# Mutating a minibinder against RlmH

The target was 23S rRNA (pseudouridine(1915)-N(3))-methyltransferase RlmH from Candidatus Woesearchaeota archaeon.

Target sequence: MKTEIICVGRIKENYMKSAIDTYIERLRPYCKLEIIEVKDSDKEKESEKILELLEKRSNSKIITLSEEGDQFSSINFSENFKNQEQDLVFIIGGADGLTDKVKQASNKVLSLSGMTFLHDMARLFLIEQIYRSYKIIKGEPYHK

Starting binder sequence: HVTEEEVQEKLRPFMEHMARYIDAMADGDNEKAEEEYEKLMKAFAKFVRMAEEFEEQKEEESQ

Predicted structure:
Amino acid sequence: MKTEIICVGRIKENYMKSAIDTYIERLRPYCKLEIIEVKDSDKEKESEKILELLEKRSNSKIITLSEEGDQFSSINFSENFKNQEQDLVFIIGGADGLTDKVKQASNKVLSLSGMTFLHDMARLFLIEQIYRSYKIIKGEPYHK
Amino acid sequence: HVTEEEVQEKLRPFMEHMARYIDAMADGDNEKAEEEYEKLMKAFAKFVRMAEEFEEQKEEESQ
């Protein structure tokens, strides 16, 4: 089973890159994680590129992160990783967000919180939540 | 002199408070969410300061 994160833009701060790399490495025993960076540009151009990538992933479950999405707990989020029969694709948009076309192409639209985070933080938080999900499912020490 | 291990130790509380914040928001517990948000921002600031000090130290050693 493969998990992919399609995200707009690159991480600029070294401390953020380091934090992300830490959690990517922790995930290695649990899943194959790939990060696909889409070039930061205008919202419509980003959308076209994301939709192009999704065409190649027609059998995957598509989960978009957006402030309009449903809030979730770590336990509820972990359900996406139980008995998983499909590959997972997560989408994080750029600073201007995502088009309705991308959201409509998604199976789920979730919100990390009811507040606006710095865009770079969303990638780190998503990766940590994925790792936390595996720890919850396997009953291993980490959660709480 | 800041070590890489010390930076990683600061990352953990930041991520723990973030997870508690997310759970509190999903539960509709606004008081808990506000409490955890303040803690995660304080932990983030500590992580950033230590990580930046570590990077500066590395740059000086490369010169």

All structures and effects on binding reported here came from computation, not experiment.

## Round 1: Met25 to Thr

Binder Met25, in helix 1, was mutated to Thr, and predicted affinity increased. The methionine had only grazed target Gln71 and Gly114, whereas threonine settled against Gln71 and Ser113, suggesting that a compact side chain suited these loops. Binder Phe47 also gained contact with target Ala19. Thr25 entered the working design.

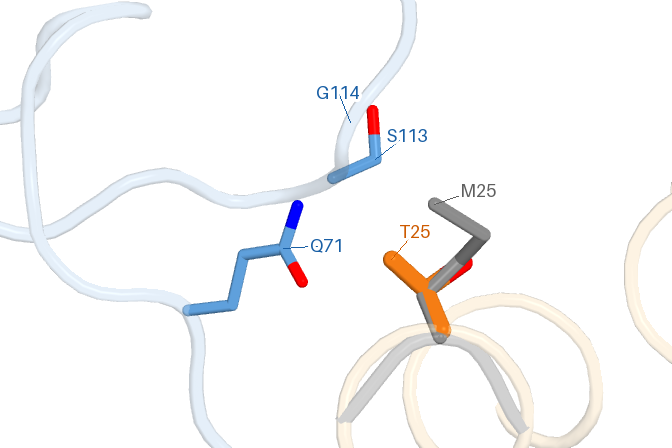
Met25 to Thr, with the old side chain gray, the new one orange, and target Gln71, Ser113 and Gly114 blue. Dashes in these pictures mark polar contacts in a single prediction; the text counts only contacts that most of the models share.

## Round 2: Met18 to Leu

With Met18 to Leu in helix 1, predicted binding was much weaker. Both side chains touched target Phe125, so the direct contact did not explain the drop. Elsewhere, binder Phe44 lost target Tyr15 and binder Phe47 lost target Ala19, perhaps because the branched leucine disturbed the seating of helix 2. Met18 stayed.

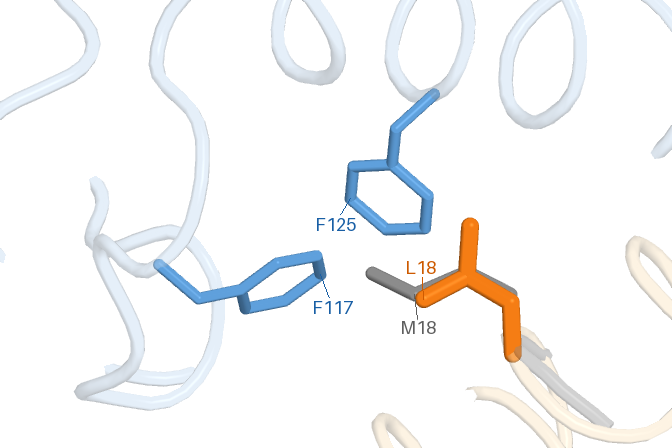
Met18 to Leu beside target Phe117 and Phe125.

## Round 3: Met15 to Ser and Ile22 to Thr

The helix 1 pair Met15 to Ser and Ile22 to Thr came out behind in the prediction. Met15 had nestled among target Tyr23, Leu124, Phe125 and Glu128; serine kept only Glu128, adding hydrogen bonds to Arg132 and Tyr142. Binder Thr22 retained target Phe72 but traded Gln129 for Ser73. The new polar bonds probably could not repay the lost hydrophobic packing, and neither mutation was kept.

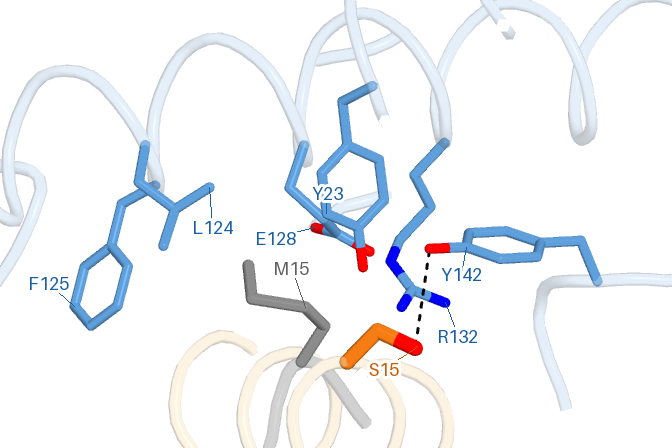
Met15 to Ser among target Tyr23, Leu124, Phe125, Glu128, Arg132 and Tyr142.

## Round 4: Pro13 to Ala and Lys32 to Leu

For Pro13 to Ala in helix 1 and Lys32 to Leu in helix 2, the predicted effect was positive. Neither position touched the target consistently, before or after, so contacts offered no explanation. Removing a proline, which interrupts backbone hydrogen bonding, may have steadied helix 1, but that change was not tested alone. Both joined the working design.

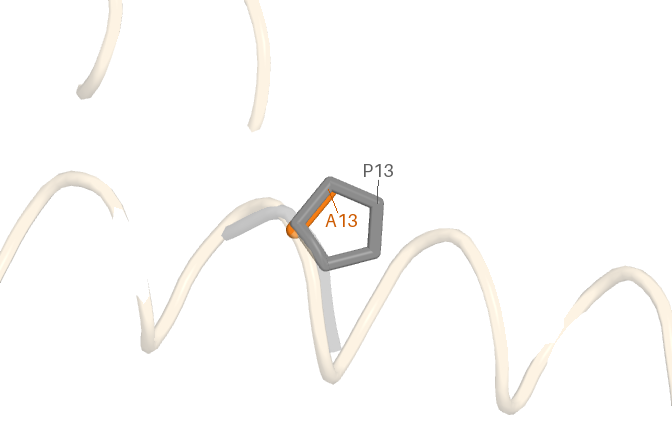
Pro13 to Ala, with no target residue near enough to draw.

## Round 5: Glu16 to Gln and Tyr21 to Lys

A variant carrying Glu16 to Gln and Tyr21 to Lys, both in helix 1, was expected to be a stronger binder. Gln16 replaced a salt bridge to target Arg132 with hydrogen bonds to that residue and the Lys144 backbone. Binder Tyr21 had rested on target Ser113, Met115 and Phe117; lysine gave up Phe117 but hydrogen-bonded to the side chain and backbone of Ser113.

Binder Gln8 and Arg12 also gained hydrogen bonds, to target Arg26 and the Tyr142 backbone respectively. Exposed loop backbone plausibly welcomed the new polar partners, although the two mutations could not be credited separately. Both were carried forward.

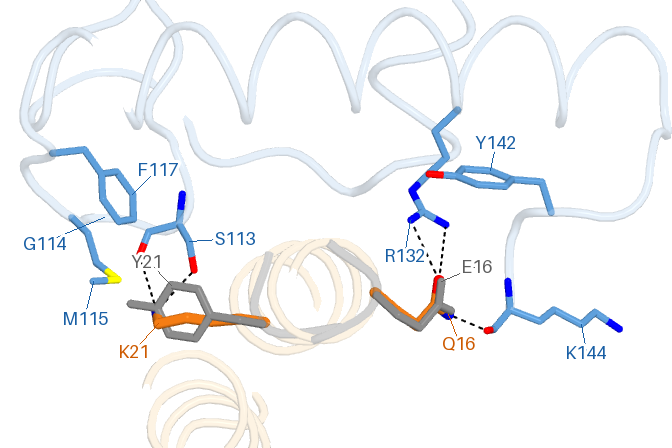
Glu16 to Gln and Tyr21 to Lys with target Ser113, Met115, Phe117, Arg132, Tyr142 and Lys144.

## Round 6: Ala26 to Phe and Glu55 to His

Ala26 to Phe in helix 1 was combined with Glu55 to His in helix 2, and predicted affinity decreased sharply. Phe26 kept alanine's contacts with target Phe72 and Ser73 and added Gln71. Binder His55 lost glutamate's contact with target Asn14 and its hydrogen bond to the Tyr15 backbone. Either crowding by the ring or the lost bond could have been responsible. The pair was dropped.

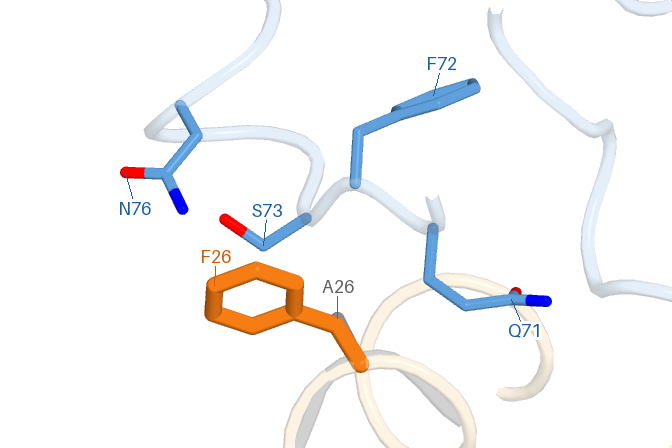
Ala26 to Phe near target Gln71, Phe72, Ser73 and Asn76.

## Round 7: Met15 to Val and Ile22 to Lys

Mutating Met15 to Val and Ile22 to Lys put the binder far behind in the prediction. The shorter Val15 reached target Tyr23 and Glu128 but not Leu124 or Phe125. Binder Lys22 hydrogen-bonded to the backbone of target Phe72, yet brought a charge into aromatic surroundings, probably at a cost. Binder Lys21 also lost much of its hold on target Ser113. Neither mutation was adopted.

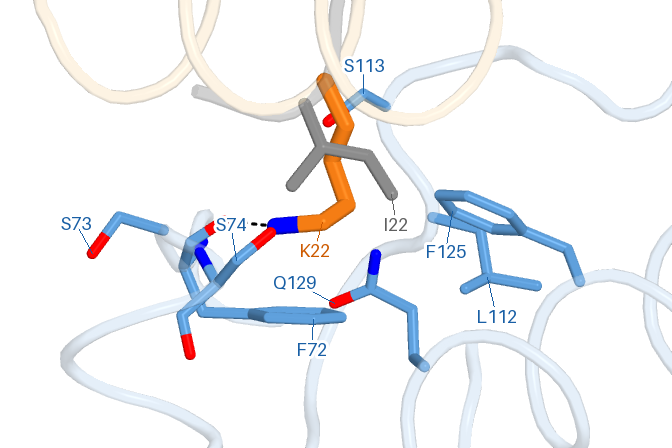
Ile22 to Lys among target Phe72, Ser73, Ser113, Phe125 and Gln129.

## Round 8: Ala19 to Leu and Ile22 to Tyr

The predicted effect of Ala19 to Leu with Ile22 to Tyr, both in helix 1, was strongly negative. Binder Ala19 had sat against target Arg132, and Ile22 against target Phe72, Ser73 and Gln129. The variant could not be placed reliably, so overfilling of these sites remained only a guess. The working design was unchanged.

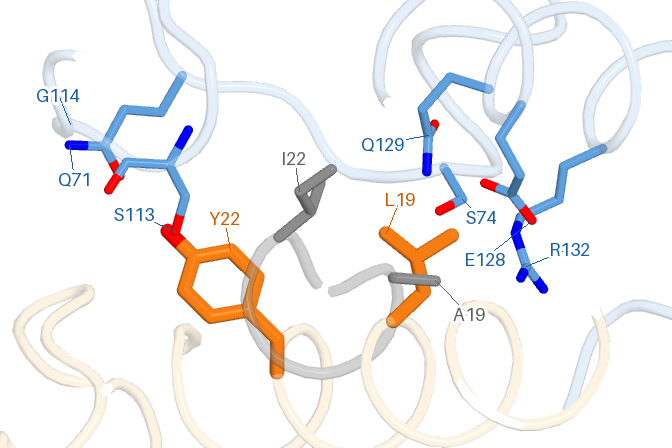
Ala19 to Leu and Ile22 to Tyr, overlaid on the earlier pose, near target Gln71, Ser74, Gln129 and Arg132.

## Round 9: Gln8 to Ala

Gln8 to Ala, early in helix 1, left predicted binding about the same. Glutamine's hydrogen bond to target Arg26 disappeared, and alanine made no lasting contact. That bond apparently contributed little, as is common when water can satisfy the same groups. Gln8 was retained.

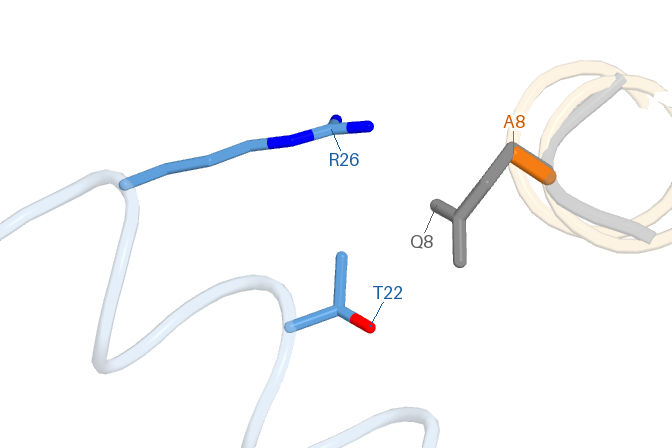
Gln8 to Ala beside target Thr22 and Arg26.

## Round 10: Ile22 to Lys and Ala26 to Phe

With Ile22 to Lys and Ala26 to Phe, the design was expected to be a weaker binder. Lys22 again bonded to the backbone of target Phe72 but lost Ser73 and Gln129, while Phe26 added target Gln71. Binder Lys21 lost some hydrogen bonding to target Ser113. The decline was milder than in rounds 6 and 7, hinting that His55 and Val15 had contributed there, though effects need not add. Both mutations were discarded.

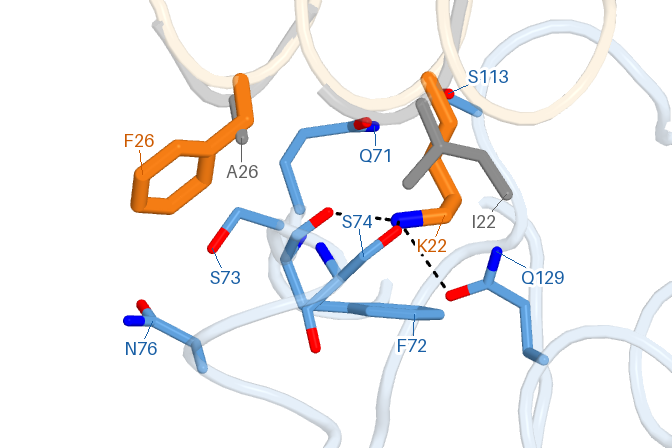
Ile22 to Lys and Ala26 to Phe with target Gln71, Phe72, Ser73, Ser113 and Gln129.

## Round 11: Gln8 to Ala and Met15 to Val

When Gln8 to Ala was paired with Met15 to Val, predicted affinity decreased greatly. No dependable binding arrangement emerged, leaving the new contacts unknown. Since Ala8 alone had been neutral, valine was the likely cause: it is short, less suited to helices, and had already failed to reach target Leu124 and Phe125. The pair was set aside.

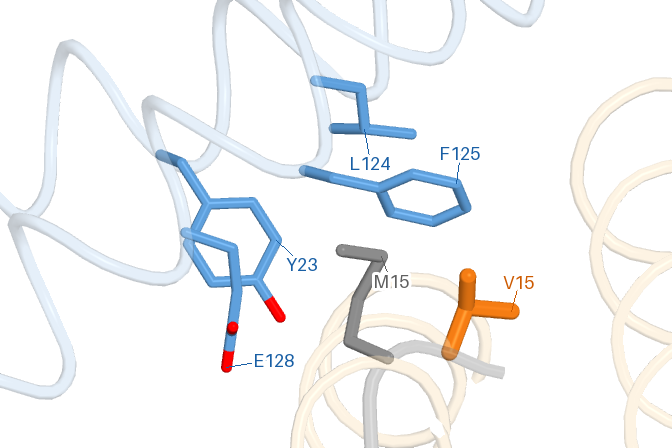
Met15 to Val, overlaid on the earlier pose, among target Tyr23, Leu124, Phe125 and Glu128.

## Round 12: Ala26 to Val and Glu55 to Lys

Ala26 to Val with Glu55 to Lys made predicted binding far weaker. Val26 added target Gln71, as phenylalanine had. Binder Lys55 still touched target Asn14 but lost the bond to the Tyr15 backbone, and binder Lys21 loosened from target Ser113. Extra bulk at position 26, loss of the acceptor at 55, or both may have mattered. Neither was kept.

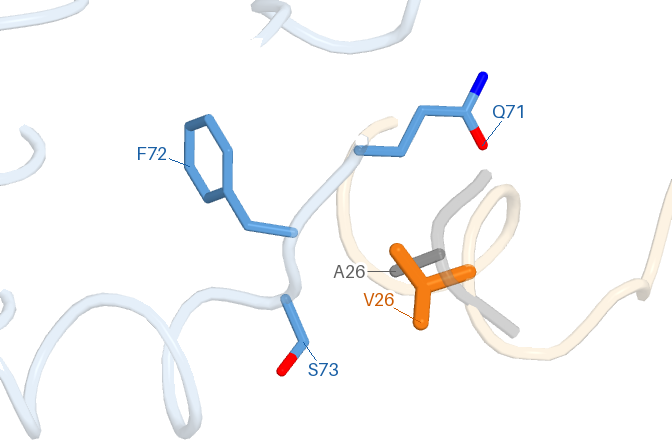
Ala26 to Val against target Gln71, Phe72 and Ser73.

## Round 13: Tyr37 to Leu and Phe44 to Ala

The helix 2 mutations Tyr37 to Leu and Phe44 to Ala had a strongly negative predicted effect. Tyr37 had leaned on target Met115, and Phe44 on target Tyr15 and Met121. The binder now sat differently, with Leu37 against target Ala19, Thr22 and Tyr23, and Ala44 against target Phe125. One or both rings probably helped fix its orientation, and both stayed in the working design.

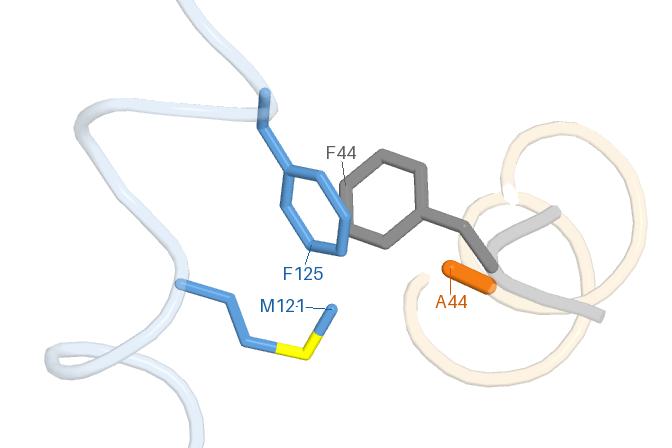
Phe44 to Ala near target Met121 and Phe125, with the old binder overlaid on the variant's pose.

## Round 14: Phe47 to Tyr and Glu52 to Phe

Phe47 to Tyr and Glu52 to Phe, also in helix 2, came out far behind in the prediction. The binder shifted: position 47 left target Ala19 to touch His143 and hydrogen-bond to Glu128, while position 52 moved from target Tyr15 to Thr22. Any relief of repulsion between binder Glu52 and target Glu13 was apparently outweighed, as binder Gln16 and Lys21 lost bonds to target Arg132 and Ser113. Both mutations were rejected.

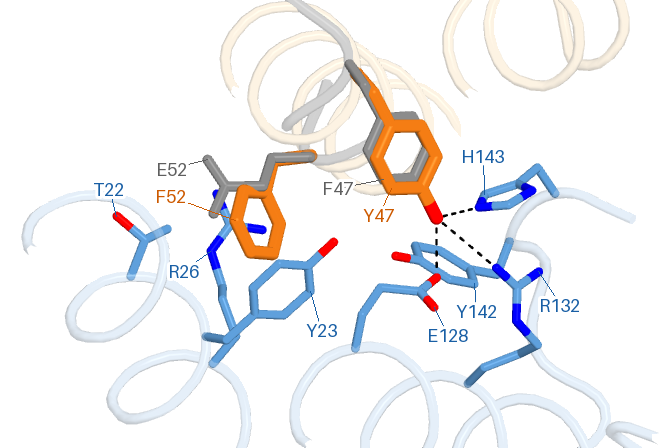
Phe47 to Tyr and Glu52 to Phe near target Thr22, Glu128 and His143, with the old binder overlaid on the variant's pose.

## Round 15: Ala26 to Ser and Tyr37 to Met

After Ala26 to Ser and Tyr37 to Met, predicted binding was much weaker. Ser26 preserved alanine's contacts and added a hydrogen bond to the backbone of target Ser73. Position 37 switched from target Met115 to Phe117, and the backbone of binder Lys21 lost its bond to target Ser113. Burying a hydroxyl or removing the ring may have cost more than the new bond returned. Neither was carried forward.

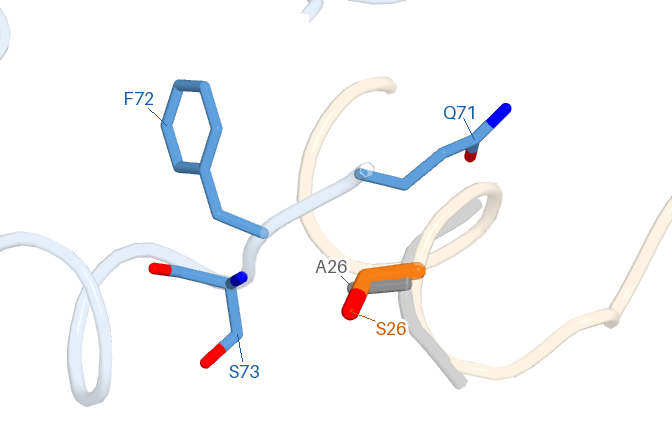
Ala26 to Ser beside target Gln71, Phe72 and Ser73.

## Round 16: Gln16 to Met and Phe47 to Leu

The variant with Gln16 to Met and Phe47 to Leu was expected to be a far weaker binder. Its placement was too uncertain to assign contacts. Methionine presumably could not reproduce glutamine's bonds to target Arg132 and Lys144, and leucine may have covered target Ala19 less well. The working design stood.

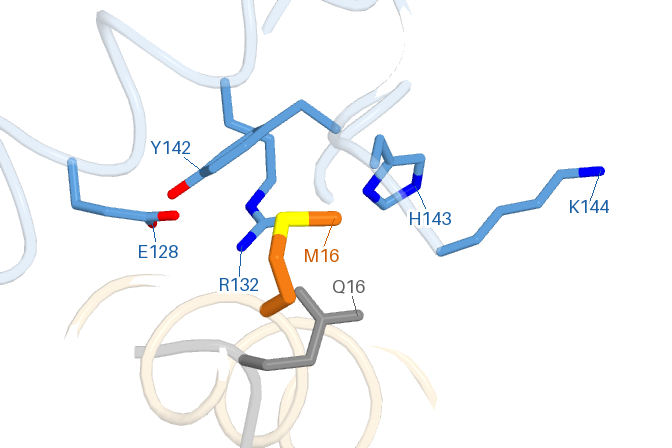
Gln16 to Met, overlaid on the earlier pose, near target Arg132, Tyr142 and Lys144.

## Round 17: Glu4 to Tyr

Glu4 to Tyr, at the start of helix 1, left predicted affinity essentially unchanged. Neither residue engaged the target steadily, and binder Arg12 lost its bond to the backbone of target Tyr142 without evident cost. Glu4 remained.

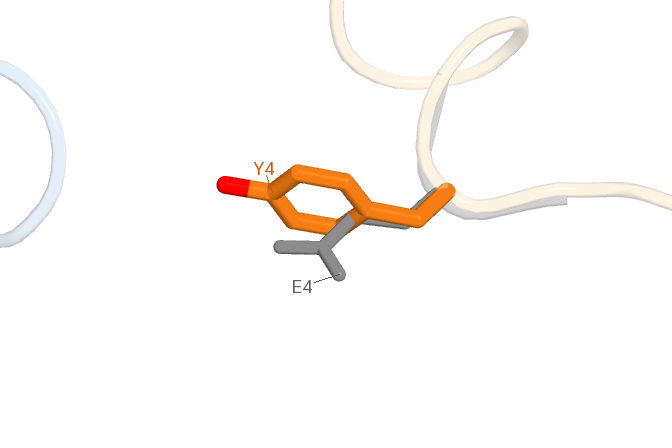
Glu4 to Tyr, with no target residue close enough to show.

## What the predictions favored

The best design was the working design from round 5, carrying Pro13 to Ala, Glu16 to Gln, Tyr21 to Lys, Met25 to Thr and Lys32 to Leu. It came out far ahead of the start in the prediction, with a confidently modelled interface.

Final binder sequence: HVTEEEVQEKLRAFMQHMARKIDATADGDNELAEEEYEKLMKAFAKFVRMAEEFEEQKEEESQ

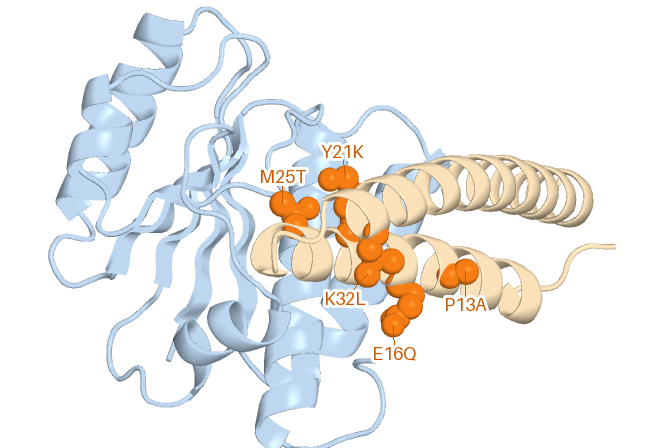
The final complex, with the target pale blue, the binder pale orange and the mutated side chains as orange spheres.

The predictions favored a hydrophobic stripe on binder helix 1, formed by Leu11, Phe14, Met15, Met18 and Ile22, facing target Tyr23, Phe72, Leu124, Phe125 and their neighbors. Long, flexible methionines did best at 15 and 18, with compact Ala19, Thr25 and Ala26 further along. Around this stripe, binder Gln16 and Lys21 were favored together as hydrogen-bonding partners for target Arg132, Lys144 and Ser113. On helix 2, the preferred set was aromatic Tyr37, Phe44 and Phe47, with Glu55 bonding to the backbone of target Tyr15, though that evidence came only from paired mutations.

Binder positions 4 and 8 tolerated the substitutions tried. The predictions argued against leucine at 18 and shorter residues at 15 and, less directly, against replacing Ile22 with polar, charged or bulky residues, enlarging Ala19 or Ala26, or stripping the rings from helix 2.